Binding a DUF2442 domain with a helical minibinder

How can a helical binder grip a surface made largely of loops, where acidic side chains lie beside aromatic rings and methionines? Covering nonpolar groups is usually favorable, but every charge that loses its water needs a partner in return. That is the problem posed by this site on a DUF2442 domain-containing protein from Pseudomonadota. All structures and binding effects here are computed rather than measured, and may be mistaken.

The target sequence: MIDVIGLRRLGDFRLEIAFSDGTIGVRDFAGVRDKTGAMAEPLKDPAFFARVFLNDGALTWPNGYDWDPISLHDEMQATGLLKRADAAE

The starting binder, of 88 residues: GKGEEELARVRERVRAFMRYLLEREAGKPPNQLIKELREFIREELKRVIKEKGLDPKDPETKKWFFENVHRIGGVFIPELKRILKERQ

Structure prediction before any mutation:
């Protein structure tokens, strides 16, 4: 079970994300500009994207769109974006 | 392509599973039902990967998996949350 437990906005589409397993990383979500679908379209606006918040361990946006926290973690791990939060210091 | 037919079937099975949760598992906490639907979506996509003989370690297969978890979840998870909130 993996939850997002911390979230910091870094500007544009960049978020620092902390997970319940003690990992942390930065992900650039600019790739949302290439996605289609009614739920994803508003995320293309940086002002709407910045309205992200945590709901039940998941990154969530005001239109109800959210991001599976396990898949987010596994994708960031697979692309080399995660490190131990205590090592980040 | 052929992956789109499999995705349509995944969406149909996800919708059926969501109905099952709402009808047969209504006594569980809403956040537990949400987590079960997320897990079902991930497992359905893993089943497609296995059935198509795709290598789960292949970067293109991983990209397809992560993209479709978000695409399918982006439709069904908000819908389940809305229904569960209305039932409170």
């Amino acid at each position: 079970m993996i939850d997002v437990i911390g979230l910091r906005r870094l500007g544009d589409f960049r978020l620092e994300i902390a997970f319940s397993d003690g990992t942390i990383g930065v992900r650039d979500f600019a790739g949302v500009r290439d996605k289609t679908g009614a739920m994803a379209e508003p995320l293309k606006d940086p002002a709407f994207f910045a309205r992200v918040f945590l709901n039940d361990g998941a990154l969530t946006w005001p239109n109800g769109y959210d991001w599976d926290p396990i898949s987010l973690h596994d994708e960031m791990q697979a692309t080399g974006l995660l490190k131990r939060a205590d090592a980040a210091e | 392509g052929k992956g789109e037919e499999e995705l349509a079937r995944v969406r149909e099975r996800v919708r059926a599973f969501m109905r099952y949760l709402l009808e047969r598992e209504a006594g569980k906490p809403p956040n537990q039902l949400i987590k079960e639907l997320r897990e079902f979506i991930r497992e359905e996509l893993k089943r497609v990967i296995k059935e198509k003989g795709l290598d789960p370690k292949d970067p293109e297969t991983k990209k397809w998996f992560f993209e479709n978890v978000h695409r399918i979840g982006g439709v069904f998870i908000p819908e389940l949350k809305r229904i569960l909130k209305e039932r409170q």

Each variant is made from the best design so far, called the incumbent, and compared with it. Changes always refer to binder residues.

1. Binder K62, in helix 3, only grazes target A78. Is K62->R a good idea or a bad idea for binding? A bad idea; predicted binding drops. The variant has no reliable pose on the target, and so faint an original contact does not explain the loss.

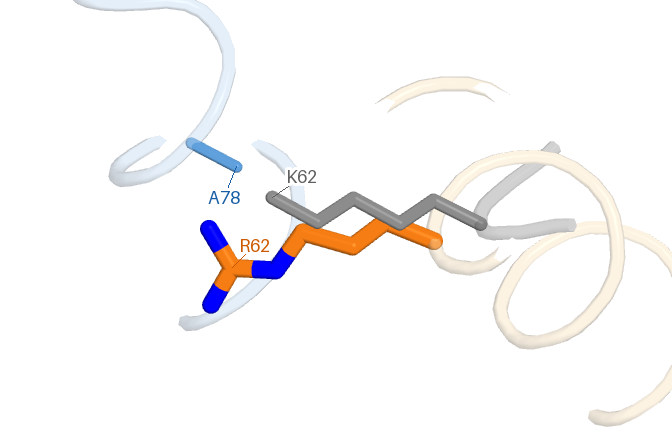
K62->R near target A78, with the old side chain in gray, the new one in orange and the target in blue. In every panel, a dashed line is a polar contact in that particular model; the discussion ignores those that don't recur across predictions.

2. Binder K35, in helix 2, rests against target M1 and forms a salt bridge with target D3, while binder E67, in helix 3, has no steady partner. Would K35->R + E67->I be expected to raise or lower binding? Lower it, most likely. No dependable complex emerges. One change keeps a charge and the other trades a charge for a hydrocarbon, but this variant cannot separate their effects.

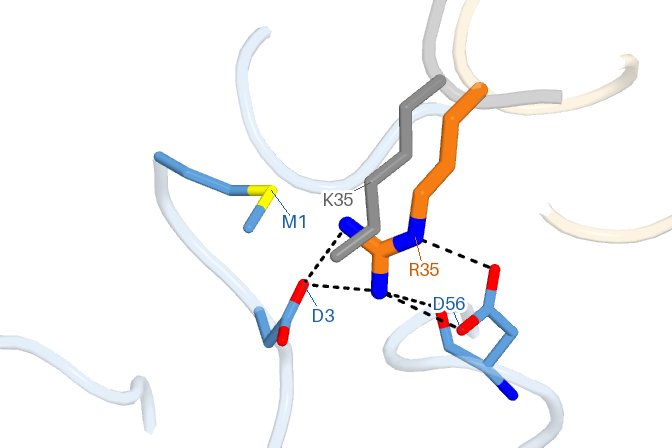
K35->R with target M1, D3 and D56.

3. Binder P78, in helix 3, nestles against target M39 and G64. Would P78->S likely compromise the binder's hold? Yes, and the predicted loss is large, with the binding position left uncertain. Proline's compact nonpolar ring probably fits against the methionine and glycine in a way that small, polar serine cannot.

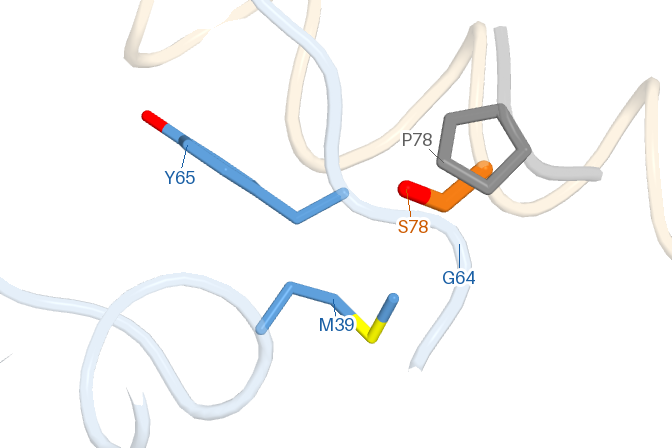
P78->S beside target M39, G64 and Y65.

4. Binder R38, in helix 2, forms a salt bridge with target D66 and lies against target D68 and P69. Is the R38->L variant a weaker or stronger partner? Much weaker, by prediction, and it cannot be placed with confidence. Leucine lacks both arginine's reach and its charge, so it probably leaves this acidic loop poorly compensated.

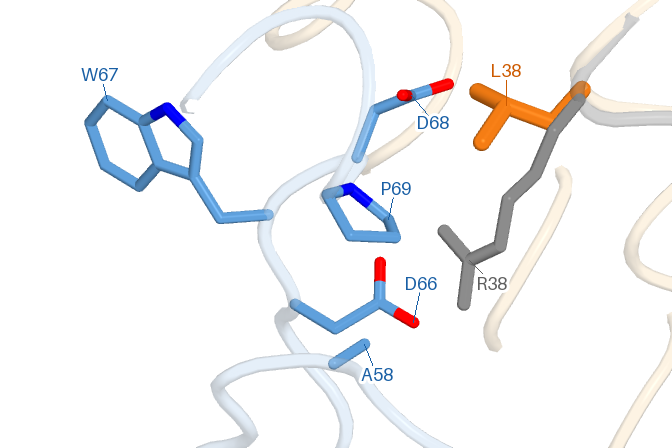
R38->L laid onto the earlier design's pose, with target A58, D66, W67, D68 and P69.

5. Binder H70, in helix 3, leans on target W67. In what direction, if any, would H70->D move binding? No clear direction; predicted binding stays put, and the incumbent keeps its histidine. The aspartate still touches W67 and adds a salt bridge to target K35 and a hydrogen bond to target Y65. The cost of taking a carboxylate out of water may cancel those gains.

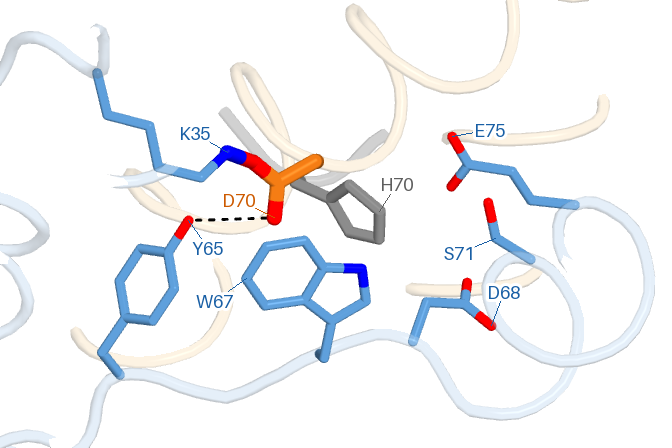
H70->D among target K35, Y65, W67 and D68.

6. Binder R42, in helix 2, lies along target D68 and I70, forming a salt bridge with the aspartate. Is R42->Y a good or bad idea? A bad one; computed affinity falls steeply, and no trustworthy pose remains. Tyrosine offers surface for packing, but its stiff, neutral ring is probably a poor substitute for a flexible cation beside D68.

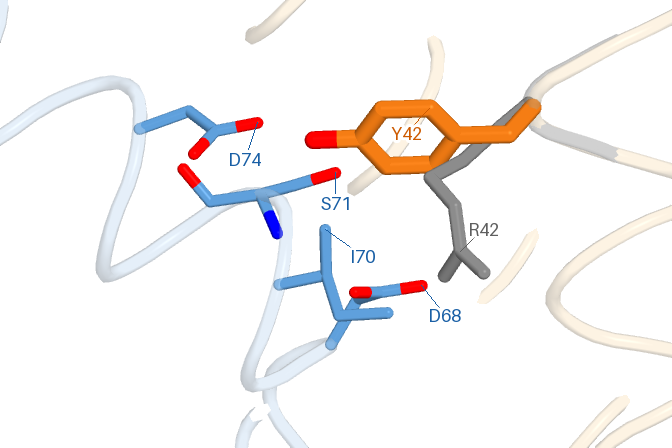
R42->Y laid onto the earlier design's pose, with target D68, I70, S71 and D74.

7. Binder N31, in helix 2, touches target D56. Relative to the incumbent, would N31->D be expected to raise or lower binding? Lower it, in all likelihood. The new contacts are uncertain, but the change keeps nearly the same shape while adding a negative charge, so repulsion from D56 is a reasonable inference.

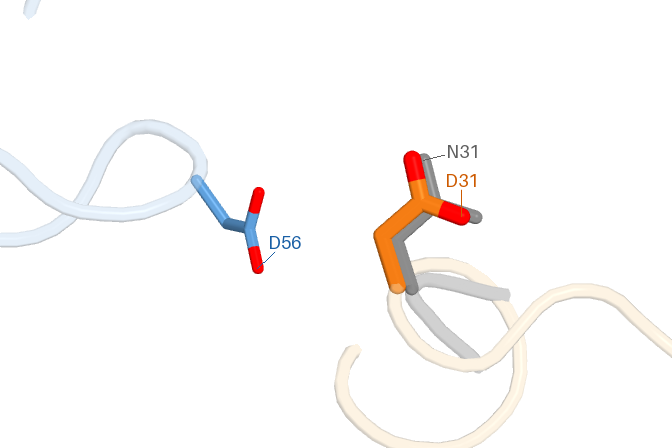
N31->D next to target D56.

8. Binder H70 still sits against target W67. Would H70->F be likely to compromise the hold? Yes, severely, according to the prediction, which finds no convincing bound arrangement. Phenylalanine might seem a natural neighbor for tryptophan, but its larger, rigid ring may crowd a space that accommodates histidine and aspartate.

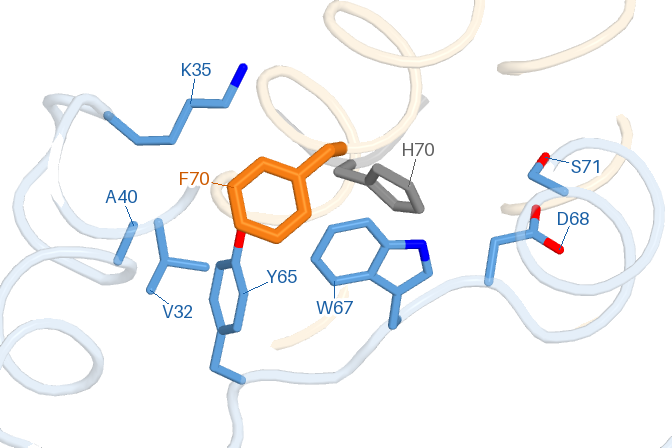
H70->F surrounded by target V32, K35, A40, Y65 and W67.

9. Binder R42 pairs its charge with target D68 and also touches target I70. Does R42->N make a weaker or stronger partner? Weaker, it appears from the modelling, and without a well-defined pose. The loss is milder than with tyrosine, yet together the two suggest that polarity cannot replace arginine's length and positive charge.

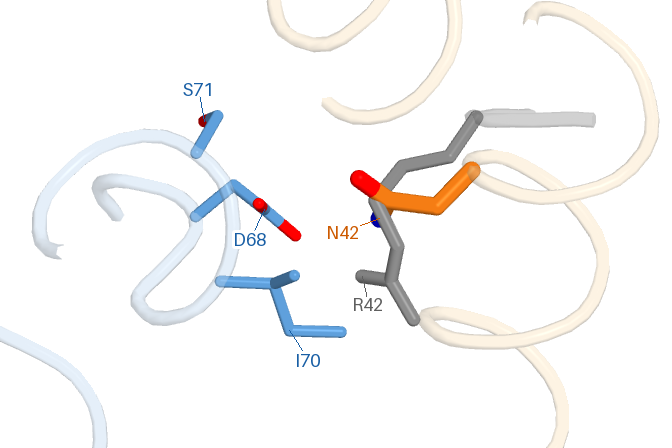
R42->N with target D68, I70 and S71.

10. In helix 3, binder F66 lies against target D74 and E75, and binder E67 makes no lasting contact. Which way, if any, would F66->H + E67->D move binding? Neither way; it is predicted to stay about level, so both changes are left behind. The histidine keeps those neighbors and hydrogen-bonds to target S71 and D74, while the aspartate just brushes target K35. Elsewhere polar links appear, but binder K35 leaves target M1 and binder V69 leaves target S71. Gains and losses may simply balance.

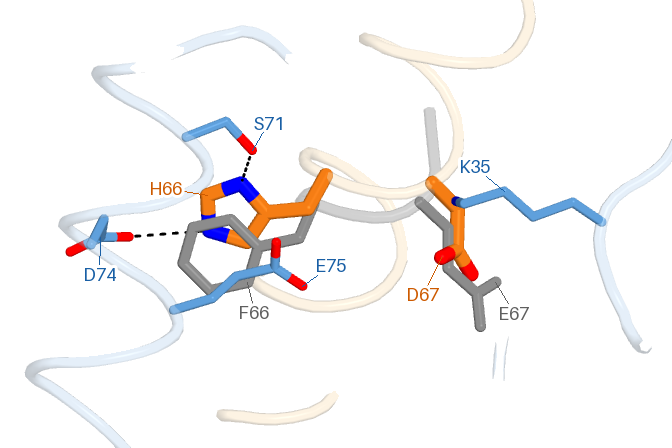
F66->H + E67->D with target K35, S71, D74 and E75.

11. Binder V69, in helix 3, tucks against target D68 and S71. Is V69->K a good idea or a bad idea? A bad idea; predicted binding drops sharply, with no reliable pose. A cation near an aspartate looks attractive, but there may be no way to settle lysine's charge in this close-packed spot, particularly as binder R38 and R42 already flank target D68.

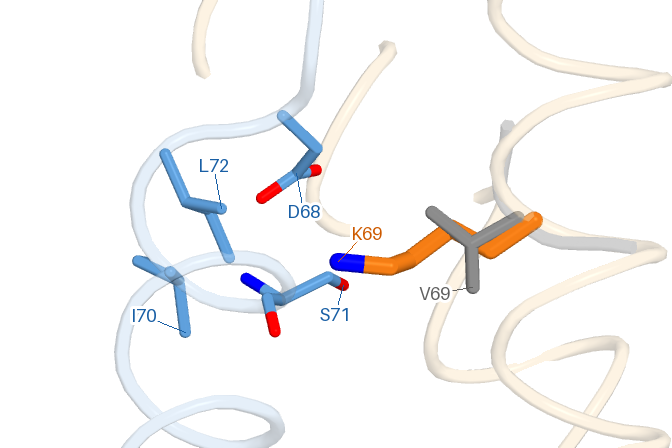
V69->K laid onto the earlier design's pose, with target D68, I70, S71 and L72.

12. Binder R71, in helix 3, has no consistent contact with the target. Would R71->D be expected to raise or lower binding? Raise it, and by a wide margin, so this variant replaces the starting design as the incumbent. The aspartate forms a salt bridge with target K35. Reversing the charge probably turns a repulsion into an attraction, which shows how a residue can matter without touching anything.

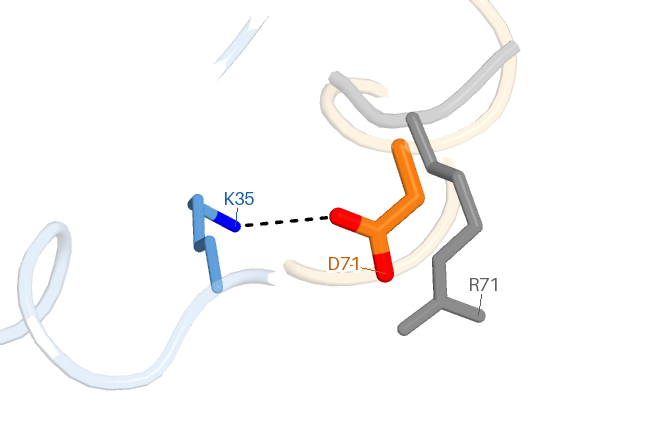
R71->D facing target K35.

13. In the new incumbent, binder H70 again rests on target W67. Would H70->M likely compromise the hold? Unlikely; the hold is predicted to tighten, and the change is carried forward. Methionine lies against both target Y65 and W67, perhaps because its slender chain bends where a ring cannot. Elsewhere, binder K35 gains a salt bridge to target D56 and binder K81 a hydrogen bond to the backbone of target G64, while binder F66 loses touch with target S71.

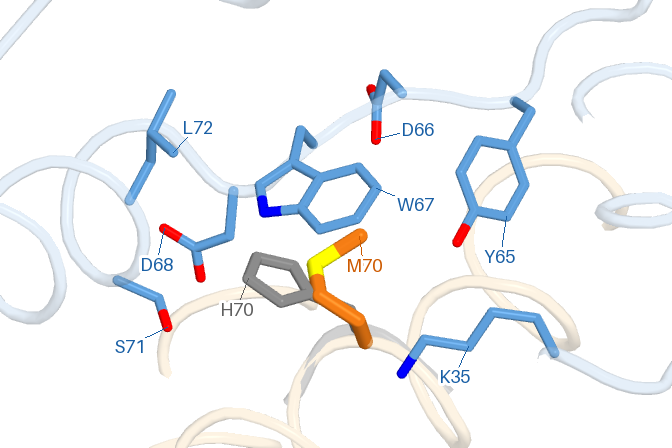
H70->M among target K35, Y65, D66, W67 and D68.

14. Binder K35 now forms a salt bridge with target D56. Is the K35->R variant a weaker or stronger partner? Stronger, as computed, and it becomes the incumbent. Arginine pairs with both target D3 and D56 and hydrogen-bonds to the D56 backbone, probably because its broad guanidinium group can serve several acceptors. This casts suspicion on E67->I in variant 2, although the surrounding binder sequence also differs.

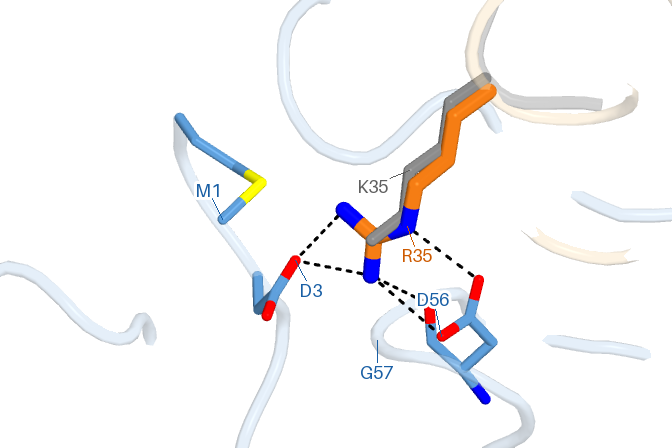
K35->R with target M1, D3, D56 and G57.

15. Binder M70 lies against target Y65 and W67. In what direction, if any, would M70->D move binding? Downward, by prediction, so methionine stays. As in variant 5, aspartate forms a salt bridge with target K35, hydrogen-bonds to Y65 and touches W67. It gives up the packing against Y65, however, and its charge may add little now that neighboring binder D71 already engages that lysine.

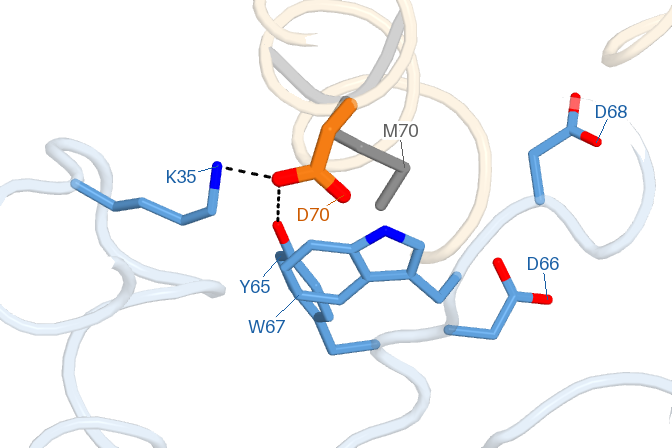
M70->D beside target K35, Y65, D66, W67 and D68.

16. Binder F65, in helix 3, has no steady target contact, while binder M70 touches target Y65 and W67. Is F65->Y + M70->Q a good or bad idea? A good one; predicted affinity rises, and both changes enter the incumbent. Glutamine keeps both aromatic contacts and hydrogen-bonds to target Y65 and the backbone of target D66 and D68, though binder K81 loses its contacts with target G64. The binder's new tyrosine finds no steady partner, so glutamine is the likelier contributor, but neither change is tested alone.

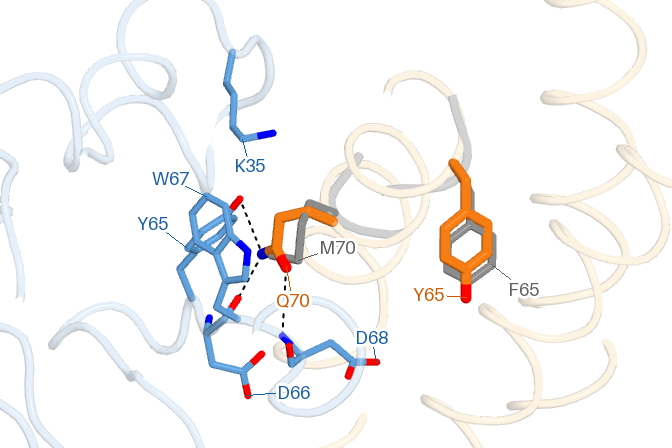
F65->Y + M70->Q with target K35, Y65, D66, W67 and D68.

17. Binder V69 still sits against target D68 and S71. Would V69->Q be expected to raise or lower binding? Neither; it likely leaves binding about unchanged, and valine is retained. Glutamine touches and hydrogen-bonds to both residues. Binder F66 reaches target S71 and binder K81 regains its bond to the target G64 backbone, but binder Q70 loses its packing against target Y65. The new bonds may only repay that loss and the cost of shedding water. Since glutamine fits, lysine's trouble here is probably more than a matter of size.

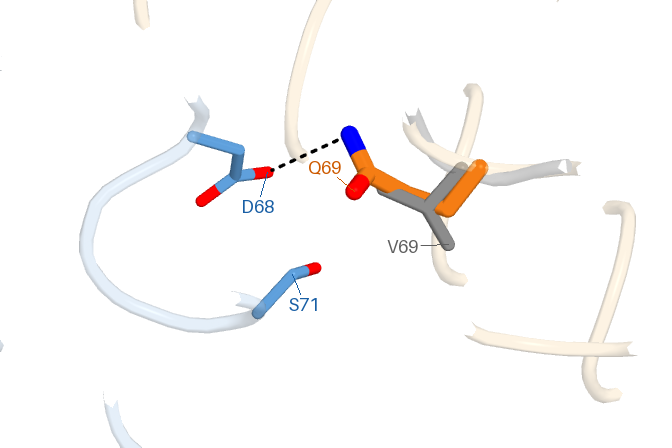
V69->Q next to target D68 and S71.

The best design overall is variant 16, which carries K35->R + F65->Y + H70->Q + R71->D. It is predicted to bind far better than the start, and its interface is modelled with confidence.

Its sequence: GKGEEELARVRERVRAFMRYLLEREAGKPPNQLIRELREFIREELKRVIKEKGLDPKDPETKKWYFENVQDIGGVFIPELKRILKERQ

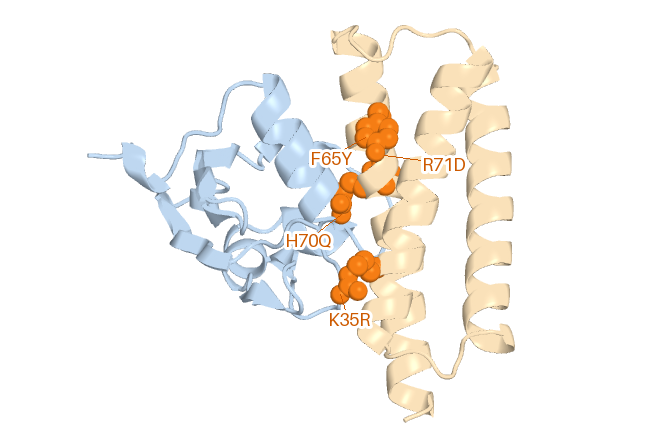
The whole final complex, with the target in pale blue, the binder in pale orange and the side chains that differ from the start as orange spheres.

What, then, does this target want? Along binder helix 2, the predictions favor long cations facing the target's acids: R38 for target D66 and R42 for target D68, with K81 from helix 3 also pairing with D66. Arginine is favored at binder position 35 too, although in the final model it only rests on target M1, so its salt bridges are less certain.

Along binder helix 3, the predictions favor an acid at 71 to meet target K35, proline at 78 against target M39 and G64, and a flexible, uncharged side chain at 70 against target Y65 and W67: methionine or, in the best design, glutamine. Binder position 69 accepts neutral valine or glutamine. They disfavor neutral replacements for R38 or R42, an acid at 31, arginine at 62, lysine at 69, phenylalanine at 70 and serine at 78. Extra polar contacts alone do not ensure better predicted binding; they seem to help most where the packing around them is preserved.